Interviewer: The target is the ribosome-associated translation inhibitor RaiA from Emticicia, possibly just one domain of it.

Target sequence: MNINIQTPQFTASERLTNFVRDKINQLTAHQSNIIGVKVVLRTGAKHDLSNQWCEIIVTLPAENKFIKKHSLSFEESIVRAIASMERKLKRKQVHFFDTYKI

Starting antibody Fv: VH: QVQLQQSGAELARPGASVKLSCKASGYTFTDYPLSWVKQRTGQGLEWIGENDIKDGPIYHNEKFRGKATLTADKSSSTAYVQLSSLTSEDSAVYFCARFLTYNDGAYWGQGTLVTVSA VL: DVLMTQTPLSLPVSLGDQASISCRSSQSLQDSRGDTWLEWYLQKPGQSPKLLIYKASNRYSGVPDRFSGSGSGTDFTLKISRVEAEDLGVYYCFQDLQWPLTFGGGTKLEIK

Folding the sequences together gives this model.
């Protein structure tokens, strides 16, 4: 299983990187069909509240699943994105436009 | 009084590395991010990146990713920028700056001249 | 990246003249709270930049009242009502909102 963590605007601390890896491992622990997981951490506008974004792409044999969340901290955004992705992976036949409007 | 005191001028050869310092005083070092700004002789200002200092990220201008490495030593209240694989394009004055916040002022160091010559 | 375009590049004046410098950003500089993160700096030869105007229109502490900033969104103007010799140098606009942070190209205020 391929894991890719990207921070295009910044360098993440080792603690933050390890936090992401731990959460990906939790996400994938019971999901044997996952080919790869890509996590992108981004910051929105410097002075906006809740500007720390987490995007997750899970690669499956027939499709990809996508989630994007934001919060006051990367850690909270990661937790929210992982929880949302867990729900998507358990759902059957989800239309791919439905989840990113939130 | 808030002060950002930068290290002295550097003379280096192409391919070398230099590490510039910015010592902060008069405020709690970990409460404010510090940025680095490049200015070539007779040219404009370019933002290099910003170190959160506390536990946050180090932000990069993509142009300088791989060229400039931002670090800090919390115990000495000193921020650093290391410039690697120097070329003549890196000859410039380098400033450290604490940019304005909602309730606190903006401060700049005096600048450090880096000269890269064969 | 947010492009910051200043005009003019060079502004020759006589002492006592009014001066006006324009800065245009390629994106809005307004945050979600309604604050505009546009600043004006003056850099004199051999010195570090000094903050003049913050949040588009507020004079920084110690800045003479002949300096005024205006504008919103993407169009900003710095005005000097009566140029003095100490005002000569290069003026930069700066946006402190969108990553990467960016400066305008500069406007040199000089005696004609």

Designer: All structures and binding effects here are computed, not measured, and may be mistaken.

Interviewer: Numbering sequentially along the heavy chain (HC) and light chain (LC), what does LC W99→Y do?

Designer: It is predicted to boost binding greatly. In CDR-L3, the tryptophan rests against target T43 and K46. Tyrosine keeps both and adds target Q9, which HC Y59 now reaches too. HC H60 stops packing against target T11, and LC L97 against target H47. The smaller ring may let the two chains settle better around Q9. This design becomes the parent for the next step.

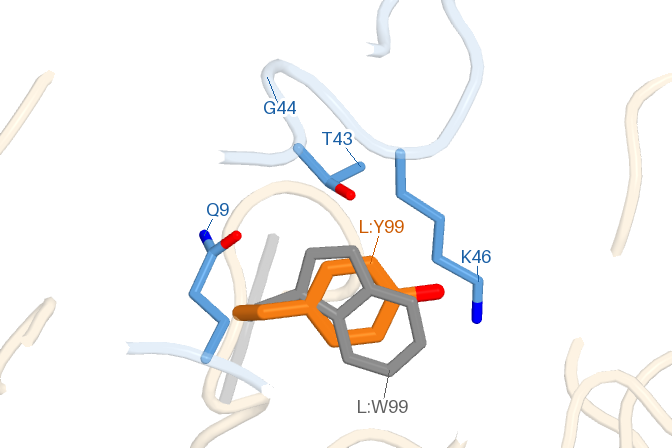
LC W99→Y, with the old side chain in gray, the new one in orange, and target Q9, T43, G44 and K46 in blue. Throughout, dashed lines are the polar contacts of just the one model drawn; the description keeps to bonds found in a majority of the models.

Interviewer: What about HC I58→T?

Designer: The replacement is predicted to be harmless, with no real gain. Isoleucine and threonine at this CDR-H2 position both only graze target Q9, F10 and T11, so making the side chain polar probably matters little. The parent stays.

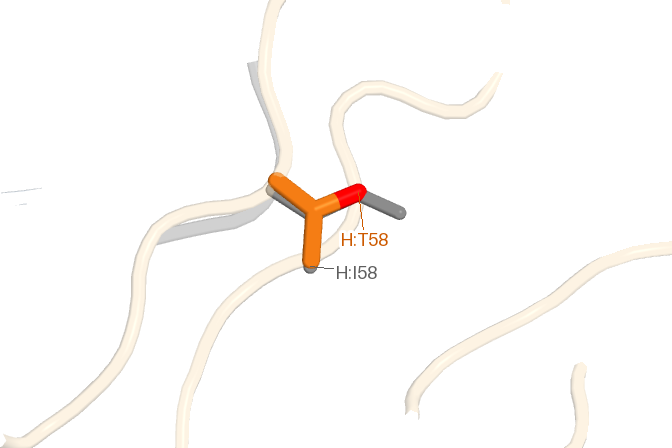
HC I58→T, with no target residue near enough to be drawn.

Interviewer: And its neighbor, HC P57→L?

Designer: That is predicted to improve binding. Proline touches only target F10, while leucine also reaches A12 and the helix residue F74. A longer nonpolar side chain seems to suit this hydrophobic patch, covering surface that the compact proline ring cannot. L57 is carried forward.

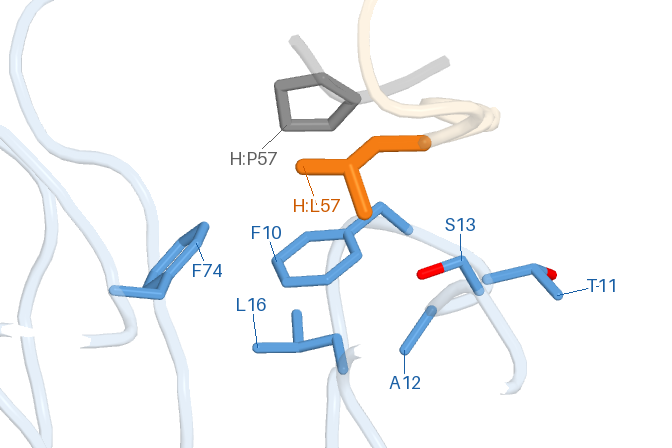
HC P57→L beside target F10, T11, A12, S13, L16 and F74.

Interviewer: How does LC D96→N fare?

Designer: It is about level with the parent by the score. The CDR-L3 aspartate lies against target K46 and forms a salt bridge with it. Asparagine trades these for a hydrogen bond and keeps the backbone hydrogen bond to target H47. A neutral polar partner appears sufficient, perhaps because HC E50 also offers K46 a negative charge. D96 remains.

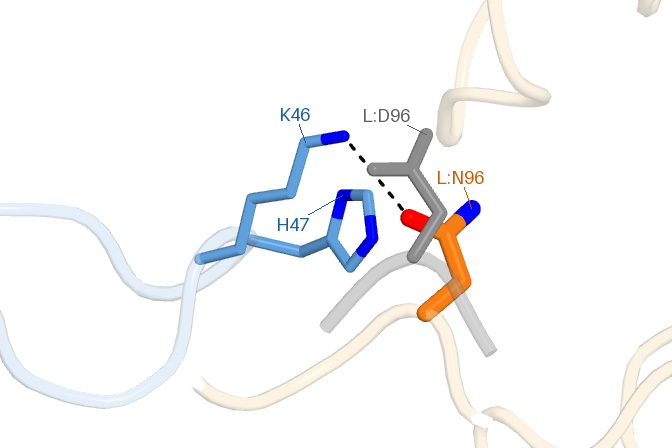
LC D96→N with target K46 and H47.

Interviewer: Suppose HC L57→I, Y59→R and Y102→L come together.

Designer: That variant is expected to be a much weaker binder. HC I57 loses the leucine's hold on target F10, A12 and F74. HC R59 keeps the tyrosine's packing and hydrogen bond with target T43, but gives up Q9 and F10. In CDR-H3, L102 loses the tyrosine's contact with target H47. The backbone hydrogen bond between HC I58 and target T11 also goes, though framework HC R65 gains bonds to target T7 and T11. The losses are spread out, so no single replacement can be blamed.

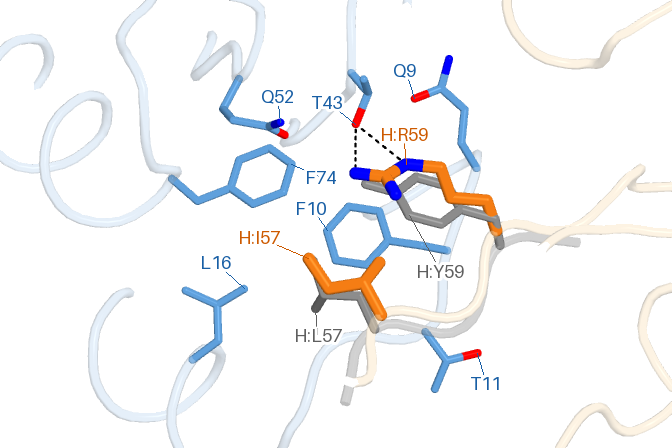
HC Y59→R and L57→I near target Q9, F10, T11, L16, T43, Q52 and F74.

Interviewer: What happens with LC W37→H?

Designer: It is predicted to diminish binding sharply. Both rings at this CDR-L1 position lie against target H47, but histidine offers less surface. LC D96 gains a hydrogen bond to H47 while losing its packing and salt bridge with target K46. Since asparagine manages without that salt bridge, the smaller ring is the likelier cause, though the contacts don't fully explain the drop. W37 stays.

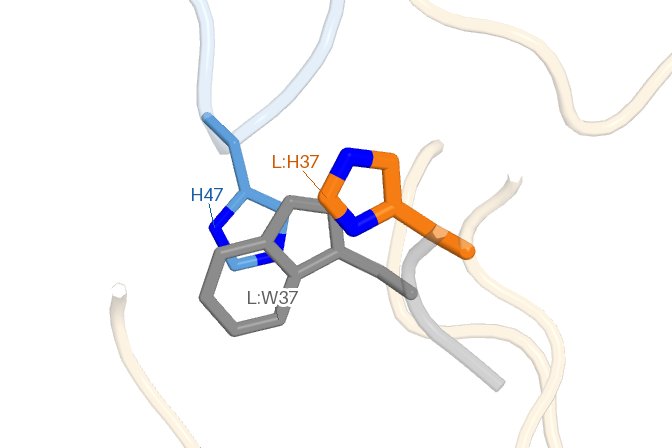
LC W37→H next to target H47.

Interviewer: And HC Y59→N?

Designer: This is predicted to be very harmful. Asparagine still touches and hydrogen bonds to target T43, but no longer covers Q9 and F10. HC I58 loses its backbone bond to target T11, and HC Y102 leaves target H47. New bonds from HC R65 to target T7, F10 and T11 don't compensate. The tyrosine in CDR-H2 seems to bridge the target's early loop and its T43 strand, a span too long for asparagine.

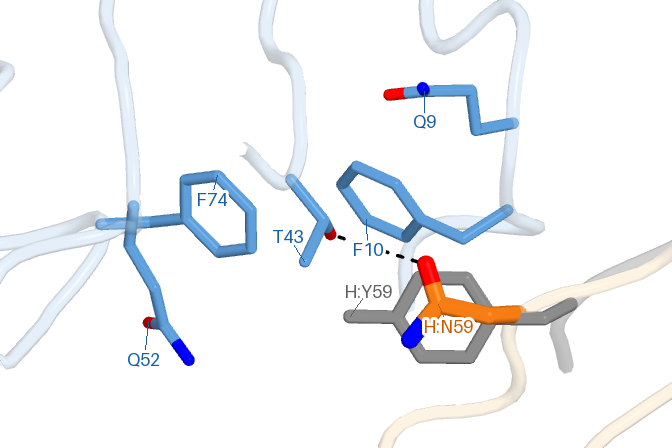
HC Y59→N among target Q9, F10, T43, Q52 and F74.

Interviewer: What does HC I58→T do now that the parent has L57?

Designer: Predicted binding is again essentially unchanged. Here position 58 makes a backbone-to-backbone hydrogen bond with target T11, and threonine keeps it. That bond needs no particular side chain, which may explain the tolerance. The parent keeps I58.

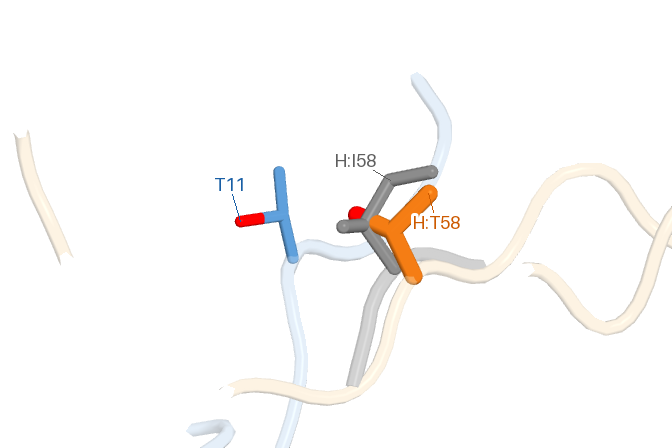
HC I58→T alongside target T11.

Interviewer: How about HC L100→F with LC S32→Y and W37→L?

Designer: The combination is far inferior by the score. LC S32, in CDR-L1, hydrogen bonds to target D48 through both backbone and side chain, whereas tyrosine merely leans on it. LC L37 still touches target H47, but without an aromatic face. HC L100 only brushes H47, and phenylalanine finds no lasting contact. HC Y102 also loses H47. Even easing the like-charge approach of LC D31 to D48 doesn't offset what looks like a looser grip on this loop.

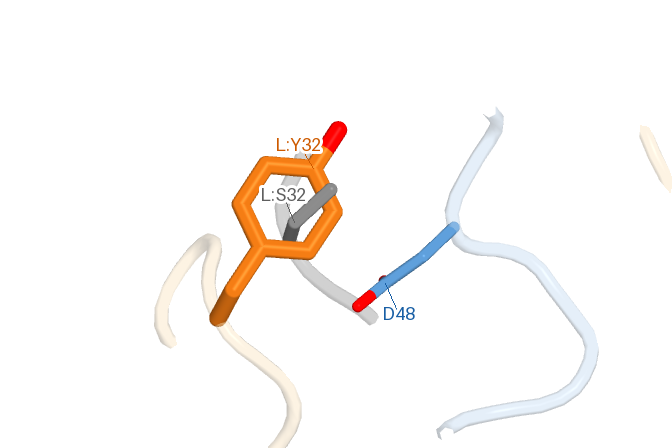
LC S32→Y against target D48.

Interviewer: What comes of HC T28→I, K54→E and L57→E?

Designer: Together they are predicted to impair binding severely. The variant cannot be placed on the target with confidence, so its contacts are unknown. In the parent, HC T28 and K54 have no stable contact, while L57 covers target F10, A12 and F74. Putting a charge on that hydrophobic patch is a plausible cause, but this step doesn't isolate it.

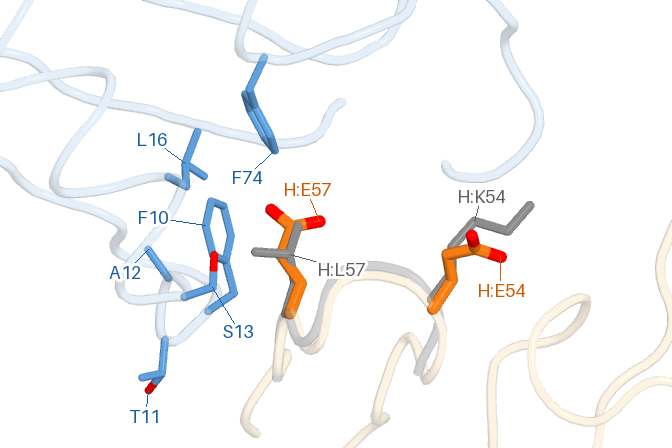
HC L57→E and K54→E, laid onto the parent's pose, with target F10, T11, A12, S13, L16 and F74.

Interviewer: And HC G56→V and L57→N, plus LC D96→Y?

Designer: I expect a weaker binder from the prediction. HC V56, like the glycine, only skims target T11 and S13. HC N57 keeps target F10 and bonds to the S13 backbone, but abandons A12 and F74. LC Y96 lies against target K46 and H47, keeping the backbone bond but not the salt bridge. HC D55 gains a salt bridge with target R15, and LC Y99 a hydrogen bond to K46. These polar gains may not repay the lost hydrophobic cover, though the three effects can't be separated.

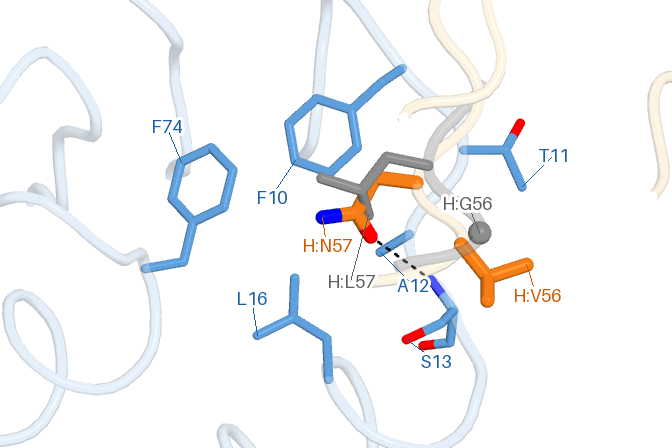
HC L57→N and G56→V near target F10, T11, A12, S13, L16 and F74.

Interviewer: What does LC S32→P do by itself?

Designer: It is predicted to diminish binding greatly. Proline touches target D48 but loses the serine's hydrogen bonds. It has neither a hydroxyl nor a backbone NH to offer a carboxylate, and it may also constrain the loop. Tyrosine loses the same bonds, which suggests that D48 needs well-placed donors more than simple contact.

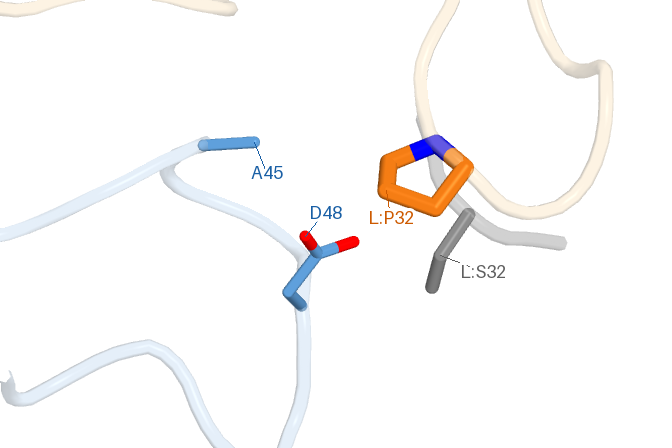
LC S32→P with target A45 and D48.

Interviewer: Take HC G56→H and Y59→L with LC Q98→L.

Designer: That set is predicted to be strongly harmful. HC L59 still contacts target Q9, F10 and T43, but cannot hydrogen bond to T43. HC H56 makes no lasting contact, while LC L98 goes from skimming target G44 and A45 to resting on A45. HC H60 and R65 gain contacts along target residues 7 to 10, but HC I58 loses its bond to T11 and HC Y102 loses H47. Packing alone may be insufficient at position 59, although the other replacements could contribute.

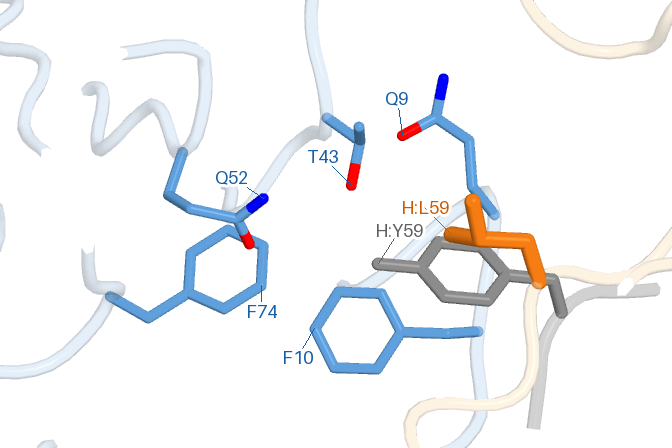
HC Y59→L among target Q9, F10, T43, Q52 and F74.

Interviewer: How do HC P33→K and Y102→R fare with LC L97→A?

Designer: They are predicted to boost binding. HC R102 swaps the tyrosine's packing on target H47 for a hydrogen bond to its backbone. LC A97 gives up the leucine's contact with target A45 but keeps the backbone pairing with K46, and LC D96 adds a hydrogen bond to H47. Position 33, in CDR-H1, has no stable contact before or after. The K46 and H47 loop may sit more comfortably, but no one replacement can take the credit. All three enter the parent.

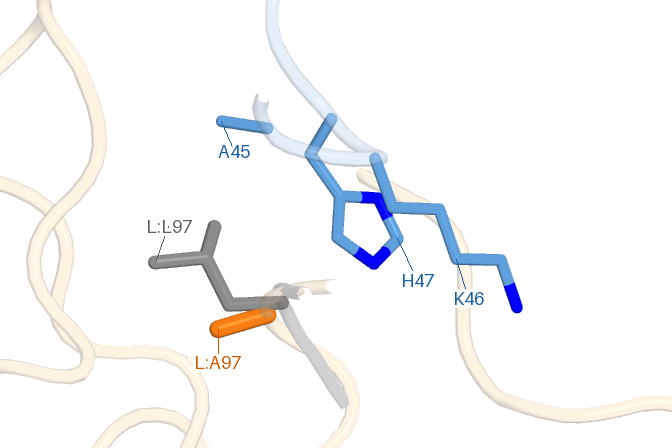
LC L97→A beside target A45, K46 and H47.

Interviewer: What about HC Y59→R alone on this parent?

Designer: It is inferior by the score. Arginine keeps the packing and hydrogen bond at target T43 but loses Q9 and F10. HC L57 slips off target A12 and F74, and HC I58 loses its bond to T11, while HC R65 gains bonds to the target backbone at T7 and F10. The tyrosine ring therefore seems to help position its CDR-H2 neighbors too.

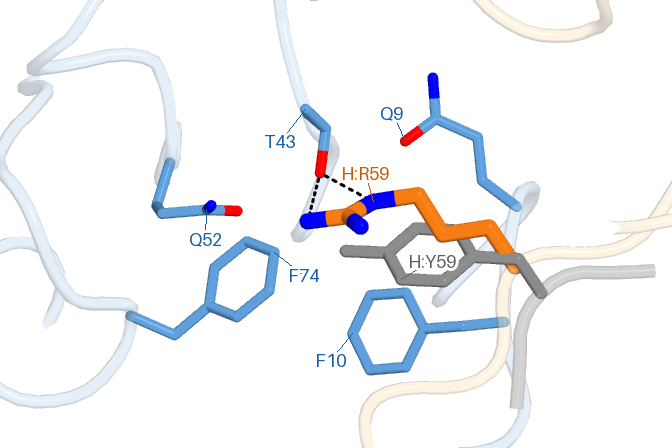
HC Y59→R with target Q9, F10, T43, Q52 and F74.

Interviewer: And HC Y59→G?

Designer: Glycine is predicted to impair binding badly. With no side chain, it loses target T43 and scarcely reaches Q9 and F10. HC L57 loses target A12, and the salt bridge between HC E50 and target K46 breaks. HC R65 again bonds to the target backbone and LC Q98 meets target A45, but neither apparently makes up for the missing ring.

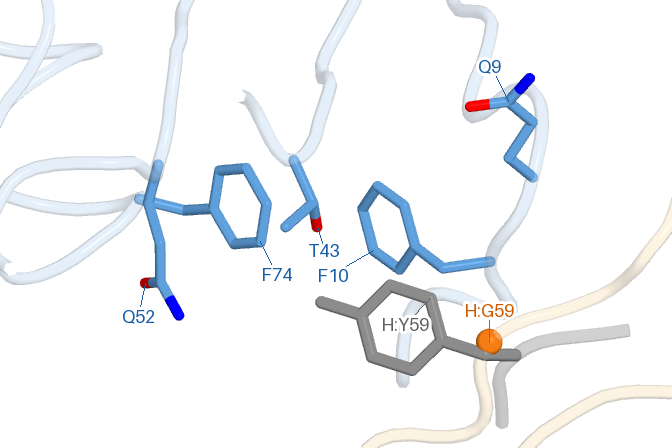
HC Y59→G near target Q9, F10, T43, Q52 and F74.

Interviewer: What does HC R102→S do?

Designer: It is predicted to be harmless, but no better. Serine loses the arginine's hydrogen bond to the target H47 backbone and makes no stable contact, while HC R65 gains a bond to the target P8 backbone. The arginine's bond thus looks dispensable, and is unlikely by itself to explain the earlier gain. The parent keeps R102.

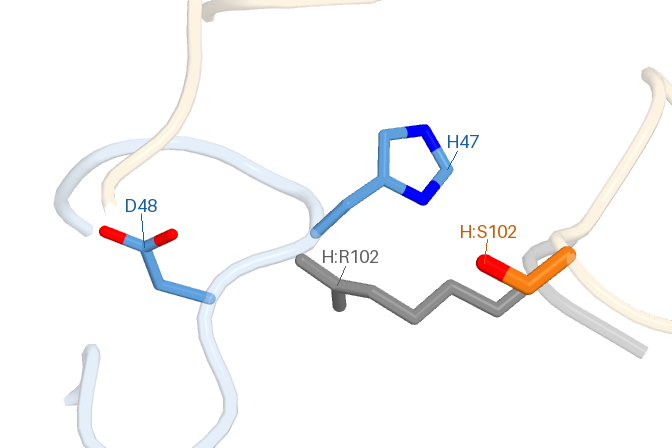
HC R102→S with target H47 and D48.

Interviewer: Which design is best overall?

Designer: The one carrying HC P33→K, P57→L and Y102→R with LC L97→A and W99→Y. It is expected to be a much stronger binder than the start, and its interface is modelled with confidence.

Final sequence: VH: QVQLQQSGAELARPGASVKLSCKASGYTFTDYKLSWVKQRTGQGLEWIGENDIKDGLIYHNEKFRGKATLTADKSSSTAYVQLSSLTSEDSAVYFCARFLTRNDGAYWGQGTLVTVSA VL: DVLMTQTPLSLPVSLGDQASISCRSSQSLQDSRGDTWLEWYLQKPGQSPKLLIYKASNRYSGVPDRFSGSGSGTDFTLKISRVEAEDLGVYYCFQDAQYPLTFGGGTKLEIK

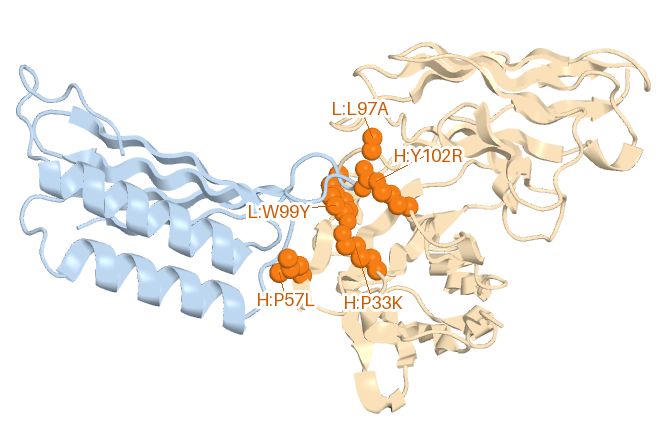
The whole final complex, with the target in pale blue, the binder in pale orange, and side chains that differ from the start as orange spheres.

Interviewer: What does this target want from a binder?

Designer: The predictions favor holding two target loops at once. Around Q9 to A12, they favor leucine at HC 57 to cover target F10, A12 and F74, and tyrosine at HC 59 to combine ring packing with a hydrogen bond to target T43. HC I58 and H60 pair with the target backbone, and tyrosine outperforms tryptophan at LC 99.

Around target K46 to D48, they favor tryptophan at LC 37 against H47 and serine at LC 32 to bond with D48. HC E50 supplies a negative charge for K46, LC 96 accepts aspartate or asparagine, and alanine suffices for the backbone bond at LC 97. HC 58 and 102 leave some freedom.

They disfavor replacing HC Y59, shrinking LC W37 or losing the hydrogen bonds of LC S32. Polar or charged residues at HC 57 also look unpromising, though that evidence comes only from combined replacements.